Mutational study of a nanobody against an N-acetyltransferase domain-containing protein

The target was an N-acetyltransferase domain-containing protein, of which the sequence used here may be a single domain. The binding site combined helices, strands and loops, with hydrophobic side chains lying among several acidic ones. The binder was a 125-residue nanobody, numbered sequentially along its chain rather than by an antibody scheme. All structures and changes in binding described here were predicted, and none was measured.

Target sequence: MKIIECKSSELDDVASLFDAYRRFYGQKENLIESTAFISERLNNSDSVIFIAYSGADKPLGFVQLYPSFSSVAMKRMWYLNDLFVNESARKQGVAKSLLQHVKQFAIDTDAFTVKLATAVDNIEAKSLYISEGYTKVTAFDHYTQRVESV

Starting nanobody: QVQLQESGGGLVQPGGSLRLSCAASGFTVSDYDMGWFRQAPGKEREFVAASFSRLGITNYADSVKGRFTISTDNAKNTVYLQMNSLNSGDTAVYYCAARGRTGYTIARPEGAEYWGQGTQVTVSS

Co-folded model of the target and the binder:
Amino acid sequence: MKIIECKSSELDDVASLFDAYRRFYGQKENLIESTAFISERLNNSDSVIFIAYSGADKPLGFVQLYPSFSSVAMKRMWYLNDLFVNESARKQGVAKSLLQHVKQFAIDTDAFTVKLATAVDNIEAKSLYISEGYTKVTAFDHYTQRVESV
Amino acid sequence: QVQLQESGGGLVQPGGSLRLSCAASGFTVSDYDMGWFRQAPGKEREFVAASFSRLGITNYADSVKGRFTISTDNAKNTVYLQMNSLNSGDTAVYYCAARGRTGYTIARPEGAEYWGQGTQVTVSS
């Protein structure tokens, strides 16, 4: 298994994984829109994407990080927004390997933390993150406001 | 074919400054993460500075933070290392490196696919 940073040559592979990721969360298949979204992230350099390949160069999974900052620490942080492994590649250590790669990337880019959110009922993801050294943050409430006009 | 050629090394007094250059051919430096490493006699090659070009992020070894600056000139396809406030601990051969397609970042020697031949920096007391 090899993990590399996604560039234009990996776009189609990541877009397929990203579309499958969106379908896992109940969205409709839309490879065209998924490809356009990932292409825009790469062209604007506003995310970092790592993709895992098998020894036969089959796409196994991906992770997408958004850059951010901790104001109190006055340091960079990475927001791990997407982590997905193809159903056929699950329980083979792919997600663990991607998380370990993210940790090393965060260290090497002088980041303070890697932050993520997961569904409250996703027991498998919670167990994985805890085993990889993540801790649950309980000191803050999270709020959102939809800002589109109707 | 990819080539990296360092220049700008030499003898300098403590507290002095040098600027190292790394001219690249066979690829565009803005498409690659670029780094500087150094090796003192009898020691392992150690990380000095990295430029994560696409992200606009730089990182430095703790021993050089605040004194060294990595930069690029895309028009000249060249990477620089500005070294200020030099001390005897900075004496080494300095290597320019470009990241390959490995799992490691350019902040690790294992992350480099291409290396220059090195340029000697000597800080005399």
């Amino acid at each position: 298994m090899k993990i590399i940073e996604c560039k234009s040559s990996e776009l189609d592979d990541v877009a397929s994984l990203f579309d499958a990721y969106r379908r896992f969360y109940g969205q409709k298949e839309n490879l065209i829109e998924s490809t356009a979204f990932i292409s825009e992230r790469l062209n604007n350099s506003d995310s970092v994407i790592f993709i895992a390949y098998s020894g036969a160069d089959k796409p196994l999974g991906f992770v997408q990080l958004y850059p951010s900052f901790s104001s109190v620490a006055m340091k960079r942080m990475w927001y791990l927004n997407d982590l997905f492994v193809n159903e056929s590649a699950r329980k083979q250590g792919v997600a663990k390997s991607l998380l370990q790669h993210v940790k090393q990337f965060a260290i090497d880019t002088d980041a303070f933390t890697v932050k993520l959110a997961t569904a409250v009922d996703n027991i498998e993801a919670k167990s994985l993150y805890i085993s990889e050294g993540y801790t649950k943050v309980t000191a803050f409430d999270h709020y959102t406001q939809r800002v589109e006009s109707v | 074919q990819v080539q990296l050629q360092e220049s700008g090394g030499g003898l300098v007094q403590p507290g002095g400054s040098l600027r190292l250059s790394c001219a690249a051919s066979g690829f565009t430096v803005s498409d690659y993460d670029m780094g500087w490493f150094r090796q003192a006699p009898g020691k392992e090659r150690e990380f000095v500075a990295a430029s994560f070009s696409r992200l606009g992020i730089t990182n430095y070894a703790d021993s050089v933070k605040g004194r060294f600056t990595i930069s690029t000139d895309n028009a000249k396809n060249t990477v620089y290392l500005q070294m200020n406030s030099l001390n005897s601990g900075d004496t080494a051969v300095y290597y320019c490196a470009a990241r390959g397609r490995t799992g490691y970042t350019i902040a690790r020697p294992e992350g480099a696919e291409y290396w220059g031949q090195g340029t000697q920096v000597t800080v005399s007391s």

In the starting model, the nanobody's CDR2 laid Phe52, Leu55 and Ile57 across a surface that included target Val48, Trp78, Phe105 and Thr109. Binder Arg54 and Arg99 formed salt bridges with target Glu5, as did binder Arg101 with target Glu10, while several CDR3 residues gathered around target Asp108. This design served as the first lead.

The first round combined T58S and N59F in CDR2, and the predicted result was, in a word, worse. Binder Thr58 had made no steady contact, whereas Asn59 had hydrogen-bonded to the backbone of target Asp108 and packed against Asp110. The variant could not be placed with confidence. Phenylalanine cannot form that hydrogen bond, a plausible cause, although the two mutations were not separated.

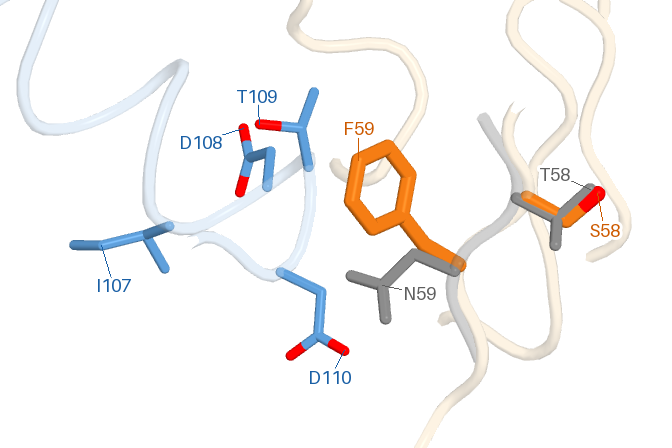
N59F and T58S overlaid on the earlier pose near target Asp108 and Asp110, with old side chains in gray, new ones in orange and target residues in blue. The close-ups each come from a single predicted structure, whose polar contacts are dashed; the text follows the consensus of the predictions, so the two can differ.

With F52Y in CDR2 and A107T in CDR3, predicted binding weakened. Binder Phe52 had rested on target Asp108 and Thr109, and Ala107 on Asp108. Both replacements added bulk and a hydroxyl group, and no reliable pose emerged.

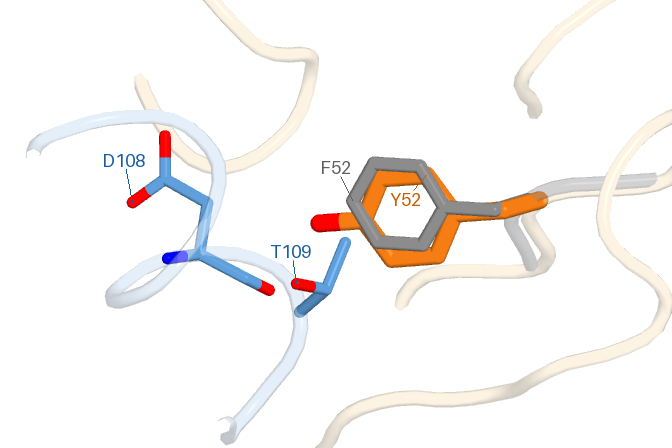
F52Y overlaid on the earlier pose, beside target Asp108 and Thr109.

Tested alone, F52Y reduced modelled engagement relative to the current lead. The pose was again uncertain, so this mutation was sufficient to do harm. The ring's seat against target Asp108 and Thr109 may have left no room, or no suitable partner, for a hydroxyl.

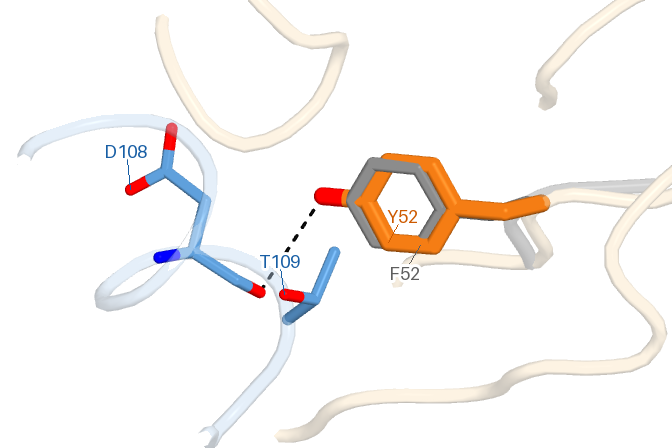
F52Y with target Asp108 and Thr109.

The verdict on A112I, in CDR3, was worse predicted binding. Binder Ala112 had no steady contact with the target, and the variant yielded no dependable pose, so the contacts offered no explanation.

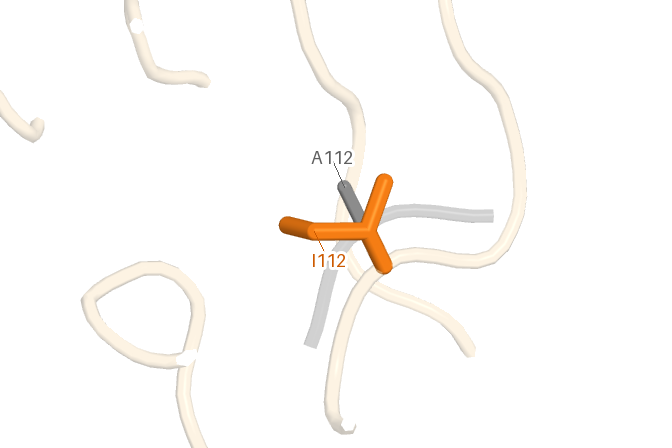
A112I, with no target residue close enough to be drawn.

With R99K and Y104T, both in CDR3, predicted binding improved greatly, and the pair was carried forward. Binder Lys99 gave up the arginine's salt bridge with target Glu5. Thr104 only grazed target His101, Gln104 and Asp108, where the tyrosine had made no steady contact. Nearby, binder Thr102 began to pack on target Lys2 and Ile4, and Gly103 lost its backbone hydrogen bond to target His101. The loop may have settled more favorably, but neither mutation could be credited individually.

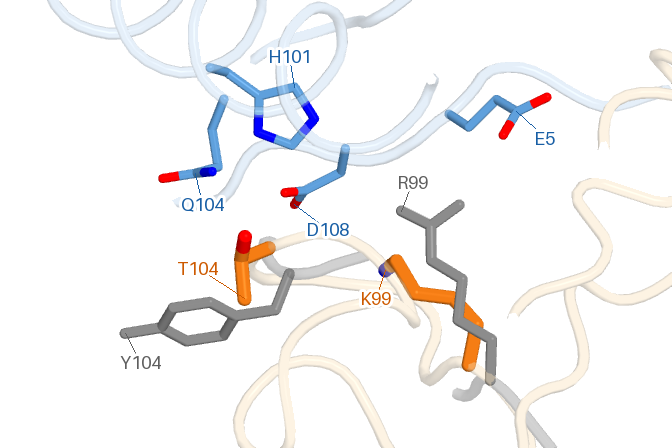
Y104T and R99K with target Glu5, His101, Gln104 and Asp108.

The CDR3 mutation T102G lowered predicted engagement relative to the current lead. Packing on target Lys2 and Ile4 gave way to a glancing contact with Ile3, and binder Asp31 lost a backbone hydrogen bond to target Lys7. New hydrogen bonds, from binder Gly103 to target Ile3 and His101 and from binder Arg101 to target Ser9, did not compensate. Glycine may have made the loop too flexible.

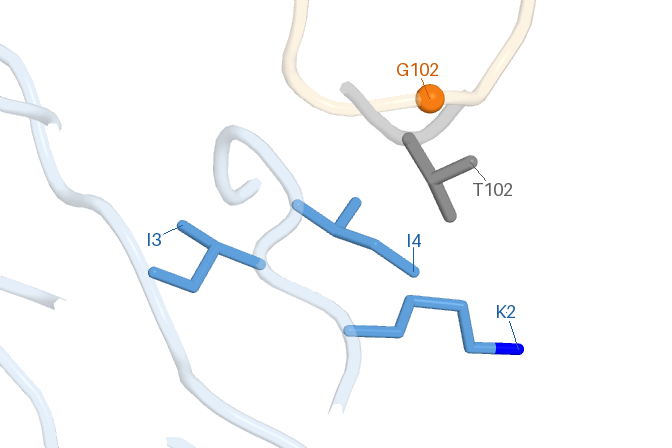
T102G with target Lys2, Ile3 and Ile4.

D33N, in CDR1, was best summed up as far worse in the prediction. Binder Asp33 had lain close to the like-charged target Glu5, so neutralizing it might have seemed helpful, yet no confident placement was obtained. The contacts did not explain this; the aspartate may have helped to organize the binder's own loops.

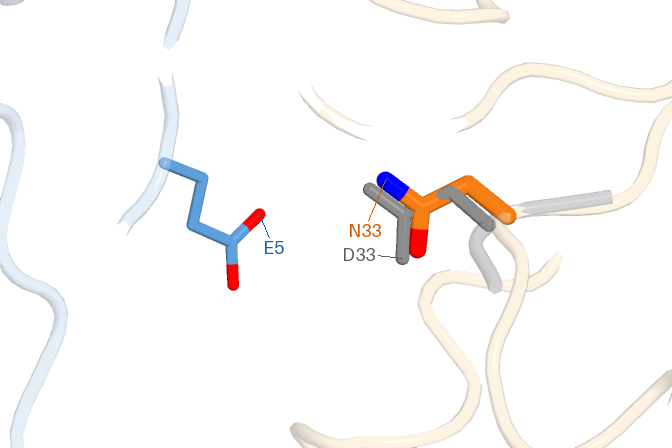
D33N beside target Glu5.

With R54H in CDR2, modelled binding weakened sharply. Binder His54 packed on and hydrogen-bonded to target Glu5 and kept a backbone hydrogen bond to Ser45. However, the salt bridge with Glu5 and a hydrogen bond to the backbone of target Ser47 were lost, as was the bond between binder Asp31 and target Lys7. Histidine, shorter and mostly uncharged, was apparently a poor substitute beside this carboxylate.

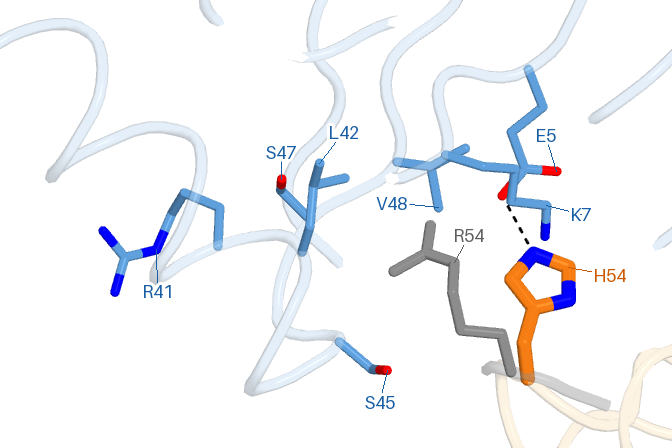
R54H with target Glu5, Ser45, Ser47 and neighboring residues.

The predicted effect of L55N, also in CDR2, was a large reduction in engagement. Binder Leu55 had packed against target Val48 and Phe105, and the variant had no trustworthy pose. Asparagine is similar in size but polar, and burying its amide against these hydrophobic groups would probably be costly.

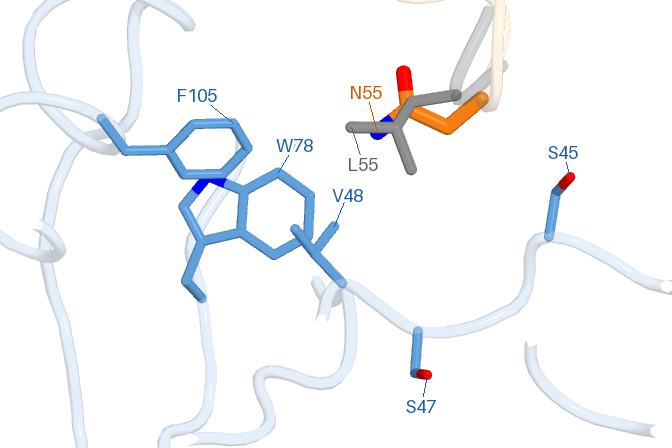
L55N overlaid on the earlier pose, near target Val48, Trp78 and Phe105.

Together, N59W in CDR2 and T105N in CDR3 came out far worse in the model. Binder Asn59 had hydrogen-bonded to the backbone of target Asp108, while Thr105 had bonded to the same residue and packed on target Phe105. No convincing pose remained. Both variants with an aromatic residue at position 59 had thus fared poorly, but each carried a second mutation that may have been responsible.

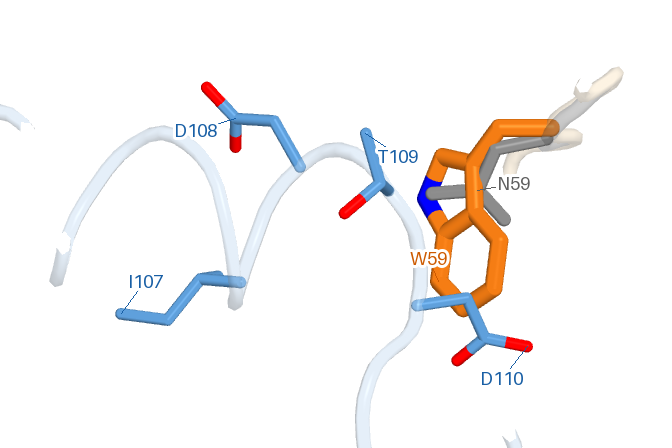
N59W overlaid on the earlier pose, near target Ile107, Asp108, Thr109 and Asp110.

With A112I, now made on the lead containing Lys99 and Thr104, predicted binding improved, and the mutation was kept. Binder Ile112 itself made no steady contact. Elsewhere, binder Thr105 gained packing and a hydrogen bond with target Gln104, and Thr102 left target Lys2 and Ile4. Binder Arg54 lost its bond to the backbone of target Ser47 and came close to the like-charged Lys7. Since the same mutation had been unfavorable in the starting design, it probably acted through the shape of CDR3, in a way that depended on the rest of the loop.

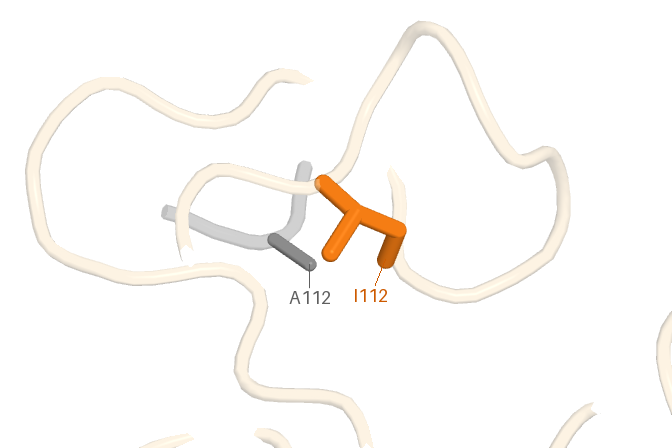
A112I, shown without target residues because none lies near enough.

D31R in CDR1 and A107L in CDR3 strongly reduced computed engagement relative to the current lead. Binder Asp31 had made a backbone hydrogen bond to target Lys7, Ala107 had just brushed target Asp108, and the variant could not be positioned reliably. Repulsion between arginine and Lys7, or crowding by leucine, could each have contributed.

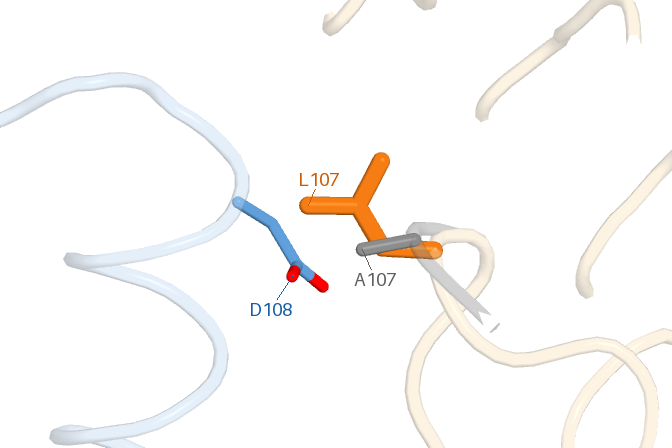
A107L overlaid on the earlier pose, next to target Asp108.

In brief, the prediction for L55F was far worse. Binder Phe55 still packed on target Val48 and Trp78 and reached Ser47 and Pro67, but it lost contact with Phe105. Binder Arg108 also lost a hydrogen bond to target Gln104. Taken with L55N, this suggested that the patch required leucine's branched shape as well as its hydrophobicity.

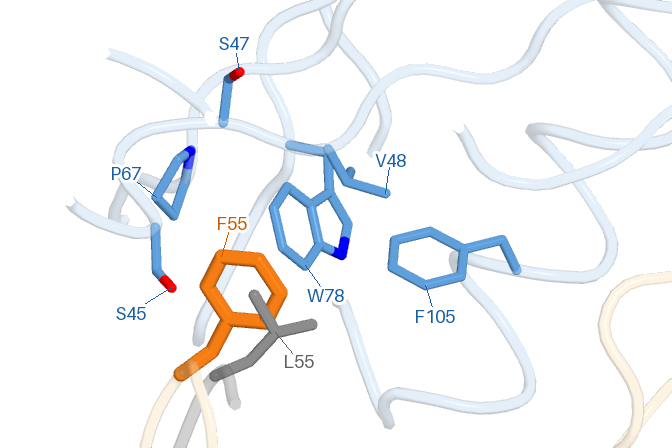
L55F with target Ser47, Val48, Pro67, Trp78 and Phe105.

With I106K in CDR3, predicted binding weakened greatly. Binder Lys106 kept the backbone hydrogen bond to target Asp108 but formed no salt bridge, and it packed on Gln104 instead of Asp108. Binder Thr105 and Arg108 both lost their hydrogen bonds to target Gln104, although Arg54 regained its bond to the backbone of target Ser47. The long lysine appeared to disturb the network around Gln104 without profiting from the nearby acid.

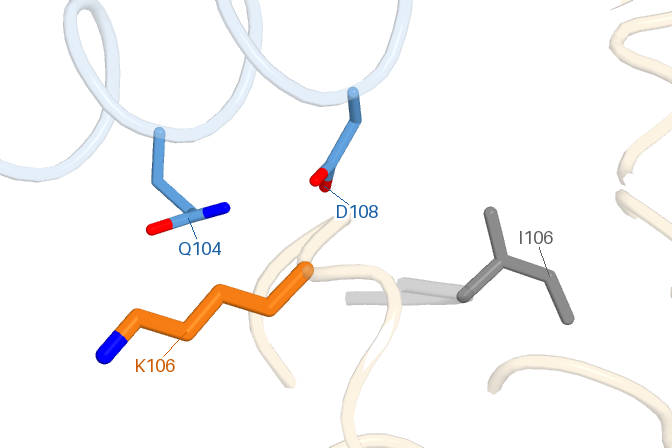
I106K with target Gln104 and Asp108, the old binder overlaid on the new pose.

The effect of Y32D, in CDR1, was improved predicted engagement, and the variant became the current lead. Binder Tyr32 had made only marginal contact with target Lys7, and Asp32 made no steady contact. The one addition was a close approach of binder Arg101 to the like-charged Lys7. The contacts did not account for the gain, although a negative charge in this positive neighborhood may have helped at longer range.

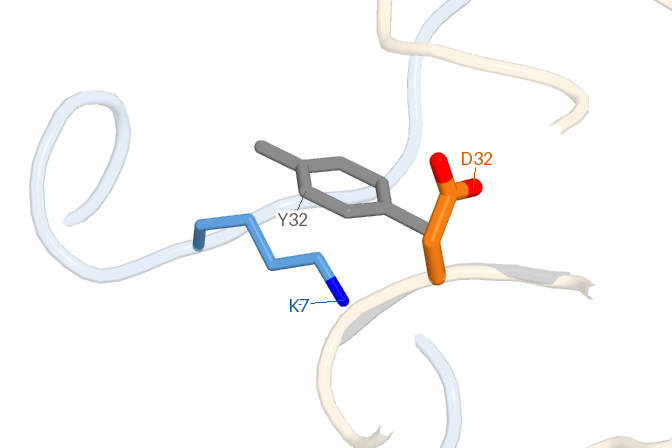
Y32D near target Lys7.

Put simply, D33R was predicted to be far worse. Binder Arg33 formed a salt bridge with target Asp108, hydrogen-bonded to His101 and packed on Phase-matched Phe105, replacing the aspartate's close approach to Glu5. Meanwhile, binder Leu55 lost its packing on target Trp78, and binder Asp31 its bond to target Lys7. The new contacts seemed to come at the expense of established ones. Because asparagine had also fared badly, the loss of the aspartate itself may have been the common cause.

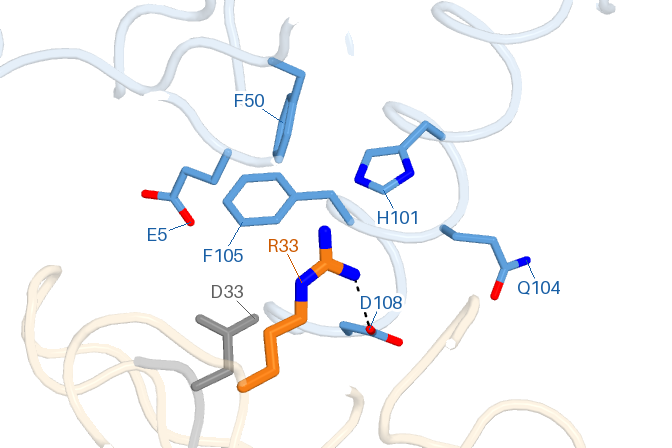
D33R with target Glu5, His101, Phe105, Asp108 and neighboring residues.

The best design overall carried Y32D, R99K, Y104T and A112I. It was predicted to bind far better than the starting nanobody, with a confidently modelled interface.

Final nanobody: QVQLQESGGGLVQPGGSLRLSCAASGFTVSDDDMGWFRQAPGKEREFVAASFSRLGITNYADSVKGRFTISTDNAKNTVYLQMNSLNSGDTAVYYCAAKGRTGTTIARPEGIEYWGQGTQVTVSS

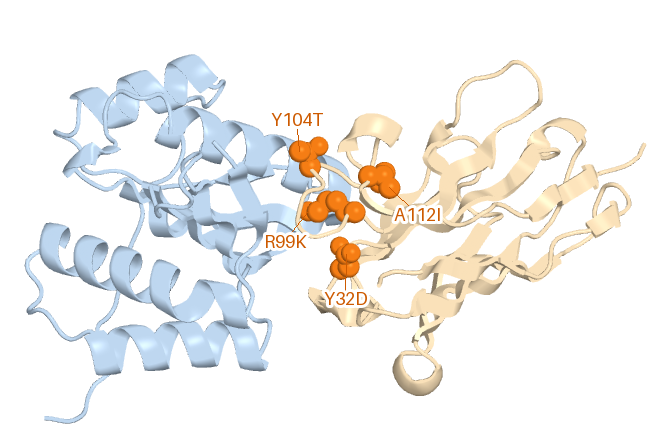
The final complex, with the target in pale blue, the binder in pale orange and the side chains that differ from the start as orange spheres.

The predictions favored an interface anchored by CDR2: leucine at binder position 55 against target Val48, Trp78 and Phe105, phenylalanine at 52 against target Asp108 and Thr109, and arginine at 54 paired with target Glu5. Binder Ile57 on target Arg76, Trp78 and Thr109, Asn59 on the backbone of target Asp108, and Arg101 paired with target Glu10 also persisted, though none was tested alone. In CDR3, the favored arrangement had Thr105 and Ile106 against target Asp108, with Thr105 and Arg108 engaging target Gln104. Aspartate was preferred at binder position 33 despite the nearby acid.

The models argued against a polar or aromatic residue at binder position 55, tyrosine at 52, histidine at 54, glycine at 102, and positive charges at 33 or 106, however acidic the neighboring surface. The predicted gains came instead from positions with little or no direct contact in the final design, which suggested preserving the central contacts and tuning the loops around them.